The target, a DUF1883 domain-containing protein from Enterobacterales: MTYTHQKIHLNTGDTVVIQSTHQCCAFLLCDADHASFLSGCEFAHSGFSGPIRSTPIQLRAPCTGMWNILLMFDNDQNDIKYSLSVV

The starting binder, a nanobody numbered sequentially along its chain: QVQLQESGGGLVQPGGSLRLSCTASESILSMLIVGWYRQISGKERELVARIFIAPDTLDYSDSVKGRFTITRDNTKNTVYLQMNSLKRGDTAVYYCNAHRLRDGELNDIWGQGTQVTVSS

Predicted starting complex, target first:
Amino acid sequence: MTYTHQKIHLNTGDTVVIQSTHQCCAFLLCDADHASFLSGCEFAHSGFSGPIRSTPIQLRAPCTGMWNILLMFDNDQNDIKYSLSVV
Amino acid sequence: QVQLQESGGGLVQPGGSLRLSCTASESILSMLIVGWYRQISGKERELVARIFIAPDTLDYSDSVKGRFTITRDNTKNTVYLQMNSLKRGDTAVYYCNAHRLRDGELNDIWGQGTQVTVSS
Repeated sequence: MTYTHQKIHLNTGDTVVIQSTHQCCAFLLCDADHASFLSGCEFAHSGFSGPIRSTPIQLRAPCTGMWNILLMFDNDQNDIKYSLSVV
Repeated sequence: QVQLQESGGGLVQPGGSLRLSCTASESILSMLIVGWYRQISGKERELVARIFIAPDTLDYSDSVKGRFTITRDNTKNTVYLQMNSLKRGDTAVYYCNAHRLRDGELNDIWGQGTQVTVSS
């Protein structure tokens, strides 16, 4: 399993749309929850989607601020491609 | 190193039930995902059921939905697979699997496997 991390500014109600070549799951995390994830501790999330066998994945920002988007992929293949957009 | 120990496999008649246990050498609350895979003879290892620990979300393969139930006991660091209405096609070696993040690295951990045989 592999994961990616991206930090992005979102406004309340913004929807992050994720397209991926592989089945994945996605987390929307505040900074504290992201720090807990990195430490291997129990962590919470403000949004979760997956594991989804088909895309797109959608996550909605509950409030304005900087958000951590974490994508996790079941596959260990090097050719994973994904896109992230805000609507 | 985290170690996973499976138990509960065995021989059962069609329509019967078994409960598999997987005990981790460390807290399962530190895992991202804990679950069960199986290898049917001559086939690739396939997902059976898993728990995403943080969101407490369950994922079942279509072939076991409604018959198998995955649960956990955090105080015993154990994940269970209750297998009901077993069919001959469920005969396989069942493996416990965990994904753990440690020091920024994602580790993939496997148990040794336990044989489940469904036969009359």

The target site includes strand residues Tyr3, Cys25, Phe27, Phe48 and Met72, helical Phe37 and Leu38, and loops bearing Gly40 to Phe43, Pro51 and Asp74. Nothing here is made or tested at the bench; structures and binding effects alike are computed.

## Mutant 1

Problem: The starting binder has no reliably modelled position on the target. Evaluate the effect on affinity of Leu29→Arg in CDR1 with Arg100→His in CDR3.

Solution: Predicted affinity increases, and this mutant becomes the working design. Arg29 forms a salt bridge with target Glu42, while His100 grazes target Gly40. The charge pair may help settle the binder, though neither replacement is tried alone.

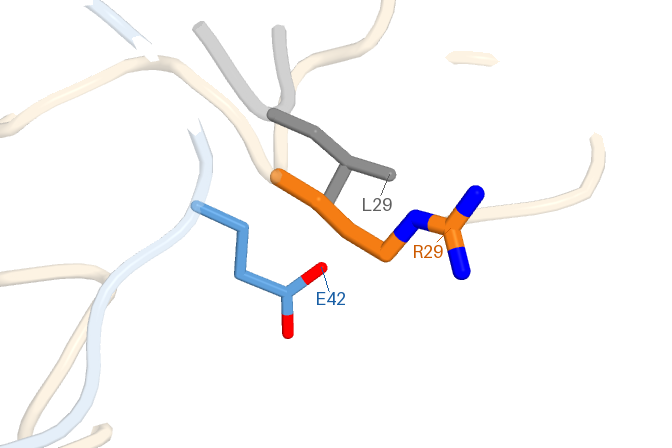
Leu29→Arg beside target Glu42, with the old side chain gray, the new one orange and the target blue. The close-ups each come from a single predicted structure, whose polar contacts are dashed; a bond that most other predictions lack is treated as absent in the text.

## Mutant 2

Problem: In CDR2, Ala54 rests against target Phe43, and Asp59 against target Pro51. Does Ala54→Gln with Asp59→Val improve complementarity?

Solution: No, predicted binding worsens, and the working design stays. The mutant cannot be placed reliably. Glutamine may crowd the aromatic surface, or the acid at 59 may matter.

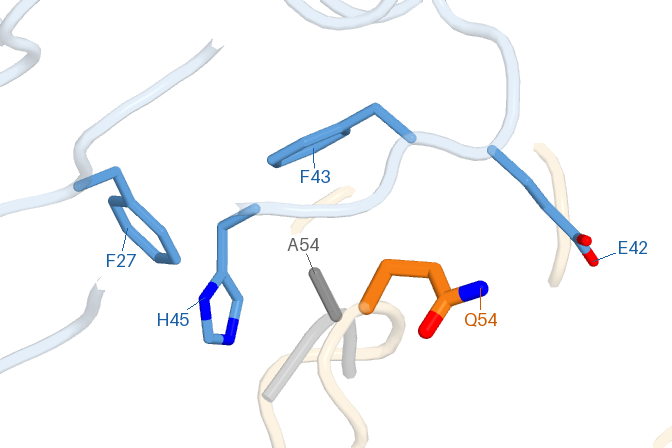
Ala54→Gln among target Phe27, Glu42, Phe43 and His45.

## Mutant 3

Problem: Ser30 in CDR1 touches target Cys41, and Leu101 in CDR3 lies against target Tyr3, Phe37 and Leu38. Does Ser30→Gln with Leu101→Asn leave affinity intact?

Solution: No, predicted affinity drops, and neither is kept. No dependable binding geometry emerges, but a polar amide plausibly suits that hydrophobic patch less than leucine does.

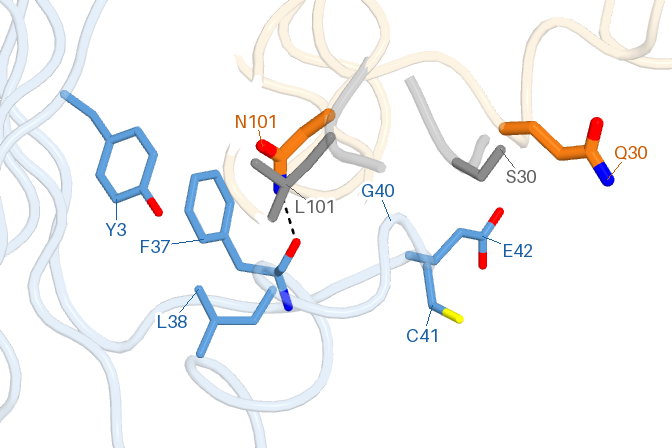
Leu101→Asn and Ser30→Gln with target Tyr3, Phe37, Leu38 and Cys41.

## Mutant 4

Problem: In CDR2, Phe52 meets target Cys25 and Pro51, and Pro55 meets target Phe27 and Phe48. Does Phe52→Asp with Pro55→Asn weaken or strengthen the grip?

Solution: It greatly weakens the predicted grip, so both are dropped. The binder's placement becomes uncertain. Both replacements offer polar groups to a nonpolar surface, where shedding their water is probably costly.

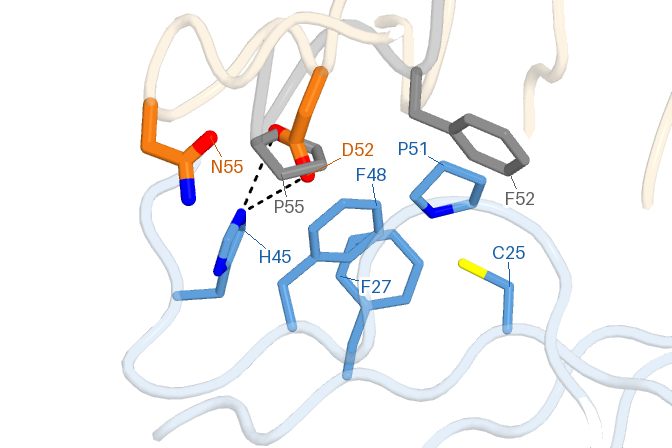
Phe52→Asp and Pro55→Asn with target Cys25, Phe27, Phe48 and Pro51.

## Mutant 5

Problem: Leu32 in CDR1 sits among target Phe37, Phe43 and Met72, and Pro55 against target Phe27 and Phe48. Evaluate the effect of Leu32→Tyr with Pro55→Asn.

Solution: Predicted affinity decreases sharply, and the working design stands. There is no trustworthy complex to inspect. Tyrosine may be too bulky, but Asn55, shared with the previous mutant, could also account for the loss.

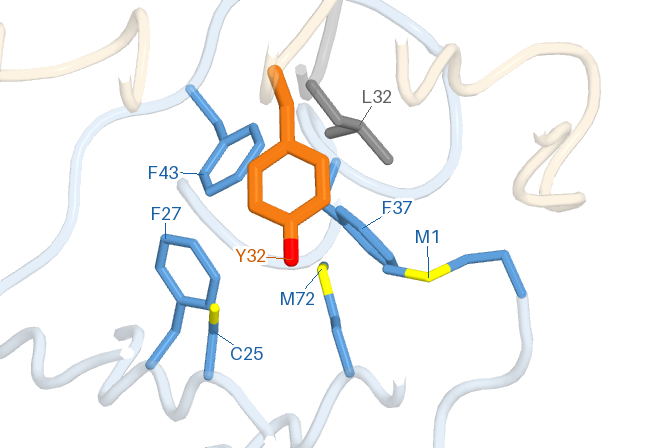
Leu32→Tyr among target Phe37, Phe43 and Met72.

## Mutant 6

Problem: Binder Asp59 touches target Pro51, and binder Leu101 touches target Tyr3, Phe37 and Leu38. Does Asp59→Trp with Leu101→Ile improve complementarity?

Solution: No, modelled binding worsens, and both are discarded. The docking is unresolved. Since isoleucine preserves hydrophobic character, swapping a small acid for a large ring is the likelier, though unproven, cause.

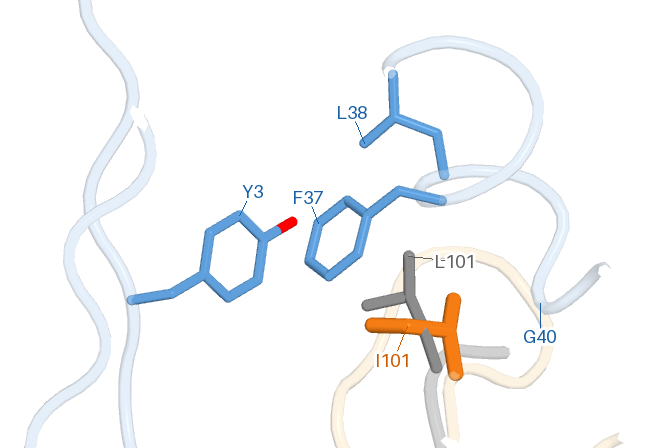
Leu101→Ile near target Tyr3, Phe37 and Leu38.

## Mutant 7

Problem: Binder Arg29 pairs with target Glu42, and binder Leu32 nestles against target Phe37, Phe43 and Met72. Does Arg29→Ser with Leu32→Gln leave affinity intact?

Solution: No, computed affinity drops, and neither carries forward. The mutant finds no convincing orientation, perhaps because it gives up both a charge partner and a hydrophobic anchor.

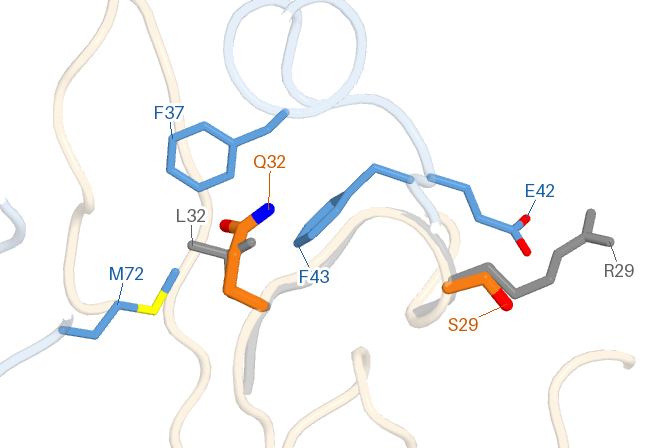
Leu32→Gln and Arg29→Ser laid onto the earlier design's pose, with target Phe37, Glu42, Phe43 and Met72.

## Mutant 8

Problem: Binder Ser30 contacts target Cys41, and binder Pro55 contacts target Phe27 and Phe48. Does Ser30→Thr with Pro55→Ala weaken or strengthen the grip?

Solution: It greatly strengthens the predicted grip, and both enter the working design. Each new residue keeps its predecessor's partners, and binder Ala54 now also reaches target Phe27. Removing proline's constraint may let CDR2 settle against the rings, although threonine could contribute.

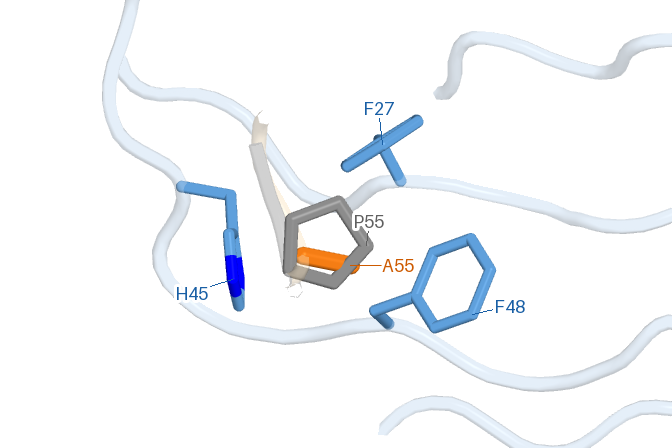
Pro55→Ala beside target Phe27, His45 and Phe48.

## Mutant 9

Problem: Binder Phe52 now lies against target Cys25, Phe48, Pro51 and Met72, and binder Asp59 against target Pro51. Evaluate the effect of Phe52→Trp with Asp59→Ala.

Solution: Predicted affinity decreases steeply, so neither is adopted. Trp52 keeps only target Cys25 and Met72, and Ala59 has no lasting contact, although binder Leu32 gains target Met1. The larger ring may fit poorly, and alanine seems too short to reach target Pro51.

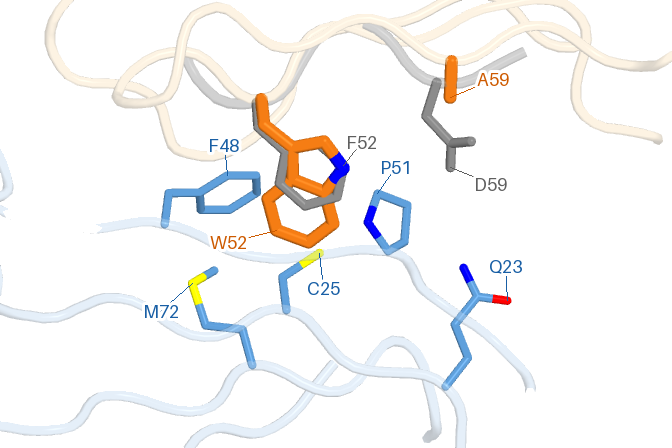
Phe52→Trp and Asp59→Ala with target Cys25, Phe48, Pro51 and Met72.

## Mutant 10

Problem: Binder Ala54 touches target Phe27 and Phe43, and binder Leu101 touches target Tyr3, Phe37 and Leu38. Does Ala54→Arg with Leu101→Arg improve complementarity?

Solution: No, predicted binding is far worse, and the working design remains. Arg54 adds a salt bridge to target Glu42 and a hydrogen bond to the target's Phe43 backbone, while Arg101 loses target Tyr3. Placing charges against hydrophobic patches probably costs more than the new bonds repay.

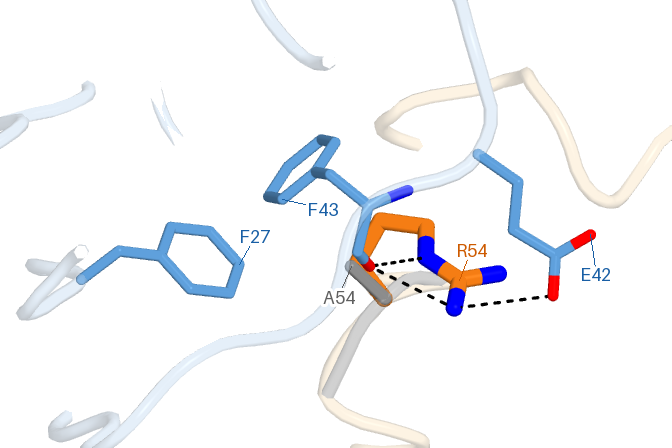
Ala54→Arg with target Phe27, Glu42 and Phe43.

## Mutant 11

Problem: Binder Thr30 rests on target Cys41, and binder Leu101 on target Tyr3, Phe37 and Leu38. Does Thr30→Ser with Leu101→Val leave affinity intact?

Solution: No, predicted affinity actually increases, and both carry forward. Ser30 keeps target Cys41, and Val101 keeps target Phe37 and Leu38 but not Tyr3. New hydrogen bonds join the binder's Ala54 backbone to target His45, binder His100 to the target's Gly40 backbone, and the backbones of binder Gly104 and target Leu38. The smaller side chains may let the loops approach more closely.

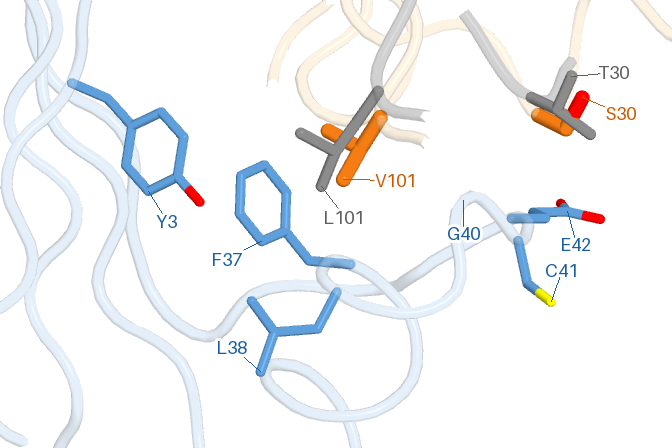
Leu101→Val and Thr30→Ser with target Tyr3, Phe37, Leu38 and Cys41.

## Mutant 12

Problem: Binder Ser30 meets target Cys41, and binder Phe52 meets target Cys25, Phe48, Pro51 and Met72. Does Ser30→Arg with Phe52→Ala weaken or strengthen the grip?

Solution: It severely weakens the modelled grip, and both are set aside. No binding mode is clear. Losing the phenyl ring likely leaves a hydrophobic gap, though arginine's share is unknown.

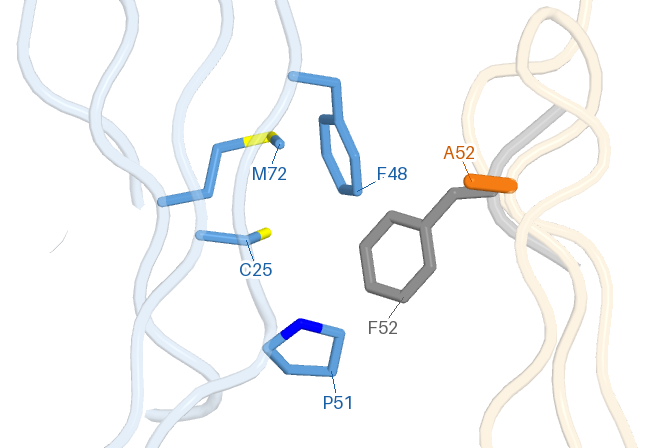
Phe52→Ala laid onto the earlier design's pose, with target Cys25, Phe48, Pro51 and Met72.

## Mutant 13

Problem: Binder Arg29 forms a salt bridge with target Glu42, and binder Ser30 touches target Cys41. Evaluate the effect of Arg29→Lys with Ser30→Lys.

Solution: There is no discernible effect on predicted affinity, so the working design stays. Lys29 touches target Glu42 without the salt bridge, and Lys30 only brushes target Gly40, Cys41 and Glu42. This stretch of CDR1 appears tolerant, and the bridge dispensable.

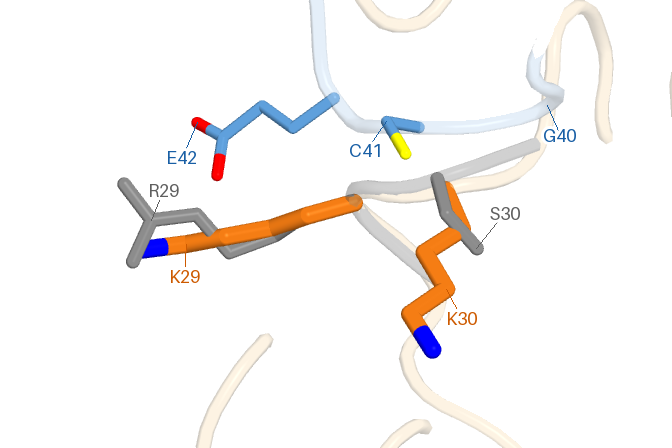
Ser30→Lys and Arg29→Lys beside target Gly40, Cys41 and Glu42.

## Mutant 14

Problem: In CDR3, His100 hydrogen-bonds to the target's Gly40 backbone, and the Gly104 backbone bonds to target Tyr3 and Leu38. Does His100→Pro with Gly104→Ile improve complementarity?

Solution: No, predicted binding worsens greatly, and neither is retained. The binder shifts, and Pro100 has no stable partner. Ile104 contacts target Met1, Tyr3, Phe37 and Met72, with a backbone bond to that Met1. Binder Ser30 loses target Cys41, binder Leu32 trades target Phe37 for Phe27, and binder Val101 trades target Leu38 for Gly40 and Phe43. Rigidity and bulk probably disrupt the loop shape behind the original hydrogen bonds.

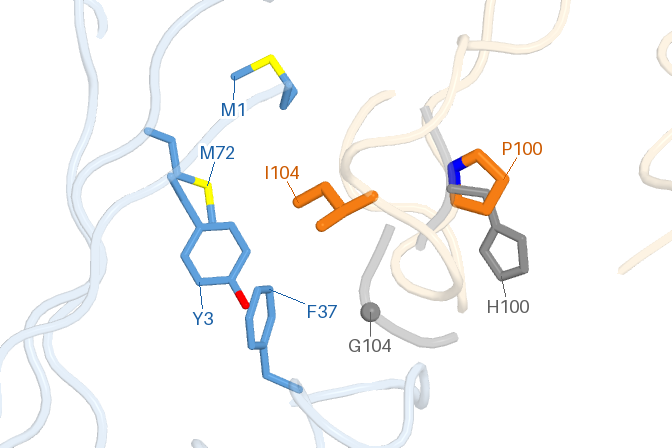
Gly104→Ile and His100→Pro, with the old binder laid onto the new pose, near target Met1, Tyr3, Phe37 and Met72.

## Mutant 15

Problem: Binder Asp59 touches target Pro51, and Leu106 in CDR3 touches target Met1 and Tyr3. Does Asp59→Glu with Leu106→Ile leave affinity intact?

Solution: Yes, predicted affinity is intact, and the working design is unchanged. Those contacts persist, and Glu59 adds a hydrogen bond to target Gln23 without evident net benefit. Conserving each residue's chemistry probably explains the tolerance.

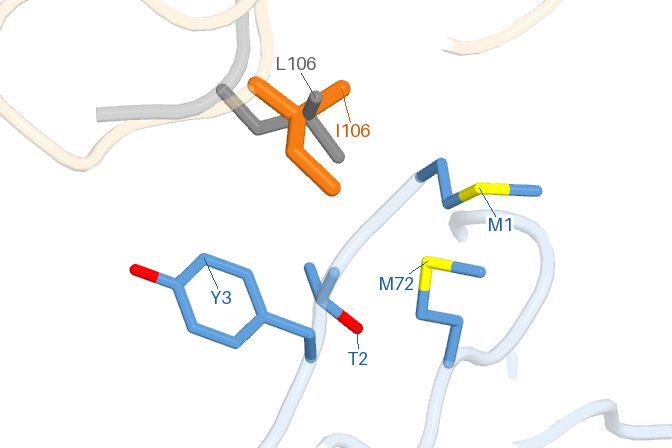
Leu106→Ile near target Met1, Thr2, Tyr3 and Met72.

## Mutant 16

Problem: Binder Ser30 contacts target Cys41. Binder Ala54 lies against target Phe27 and Phe43, its backbone bonded to target His45. Does Ser30→Gly with Ala54→Val weaken or strengthen the grip?

Solution: It weakens the predicted grip, and neither is kept. Gly30 merely skims target Gly40 to Glu42. Val54 touches target Phe27, Phe43, Ala44 and His45 but lacks the hydrogen bond. Its branching may hold the backbone away, or glycine may loosen CDR1.

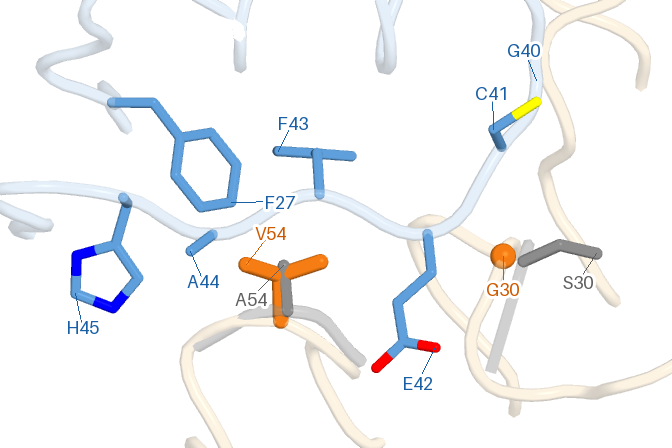
Ala54→Val and Ser30→Gly with target Phe27, Cys41, Phe43, Ala44 and His45.

## What the target wants

The best design, predicted to bind far better than the start, is mutant 11: QVQLQESGGGLVQPGGSLRLSCTASESIRSMLIVGWYRQISGKERELVARIFIAADTLDYSDSVKGRFTITRDNTKNTVYLQMNSLKRGDTAVYYCNAHHVRDGELNDIWGQGTQVTVSS

It carries Leu29→Arg, Pro55→Ala, Arg100→His and Leu101→Val.

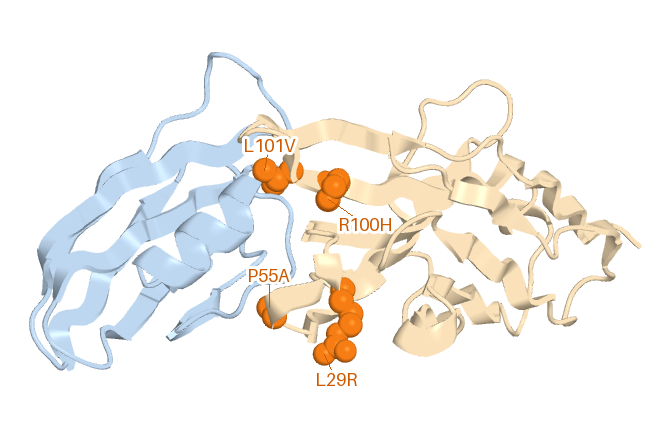
The final complex, with the target pale blue, the binder pale orange and side chains that differ from the start as orange spheres.

Because replacements come in pairs, preferences at single positions are inferences. The predictions favor a closely fitted hydrophobic core: binder Leu32 against target Phe37, Phe43 and Met72, binder Phe52 against target Cys25, Phe48, Pro51 and Met72, and alanines at binder 54 and 55 against the target's aromatic rings. In CDR3 they favor compact Val101 on target Phe37 and Leu38, leucine or isoleucine at 106, and His100 and Gly104 for hydrogen bonds to the target backbone.

Around this core, they favor a basic residue at binder 29 near target Glu42 and an acid at binder 59, while position 30 is more permissive. Binder Arg50 forms a modelled salt bridge with target Asp74 but is never varied. The predictions argue against polar or charged side chains on the hydrophobic patches, resizing binder Phe52, enlarging binder Ala54, and making CDR3 stiffer and bulkier, even when new contacts appear.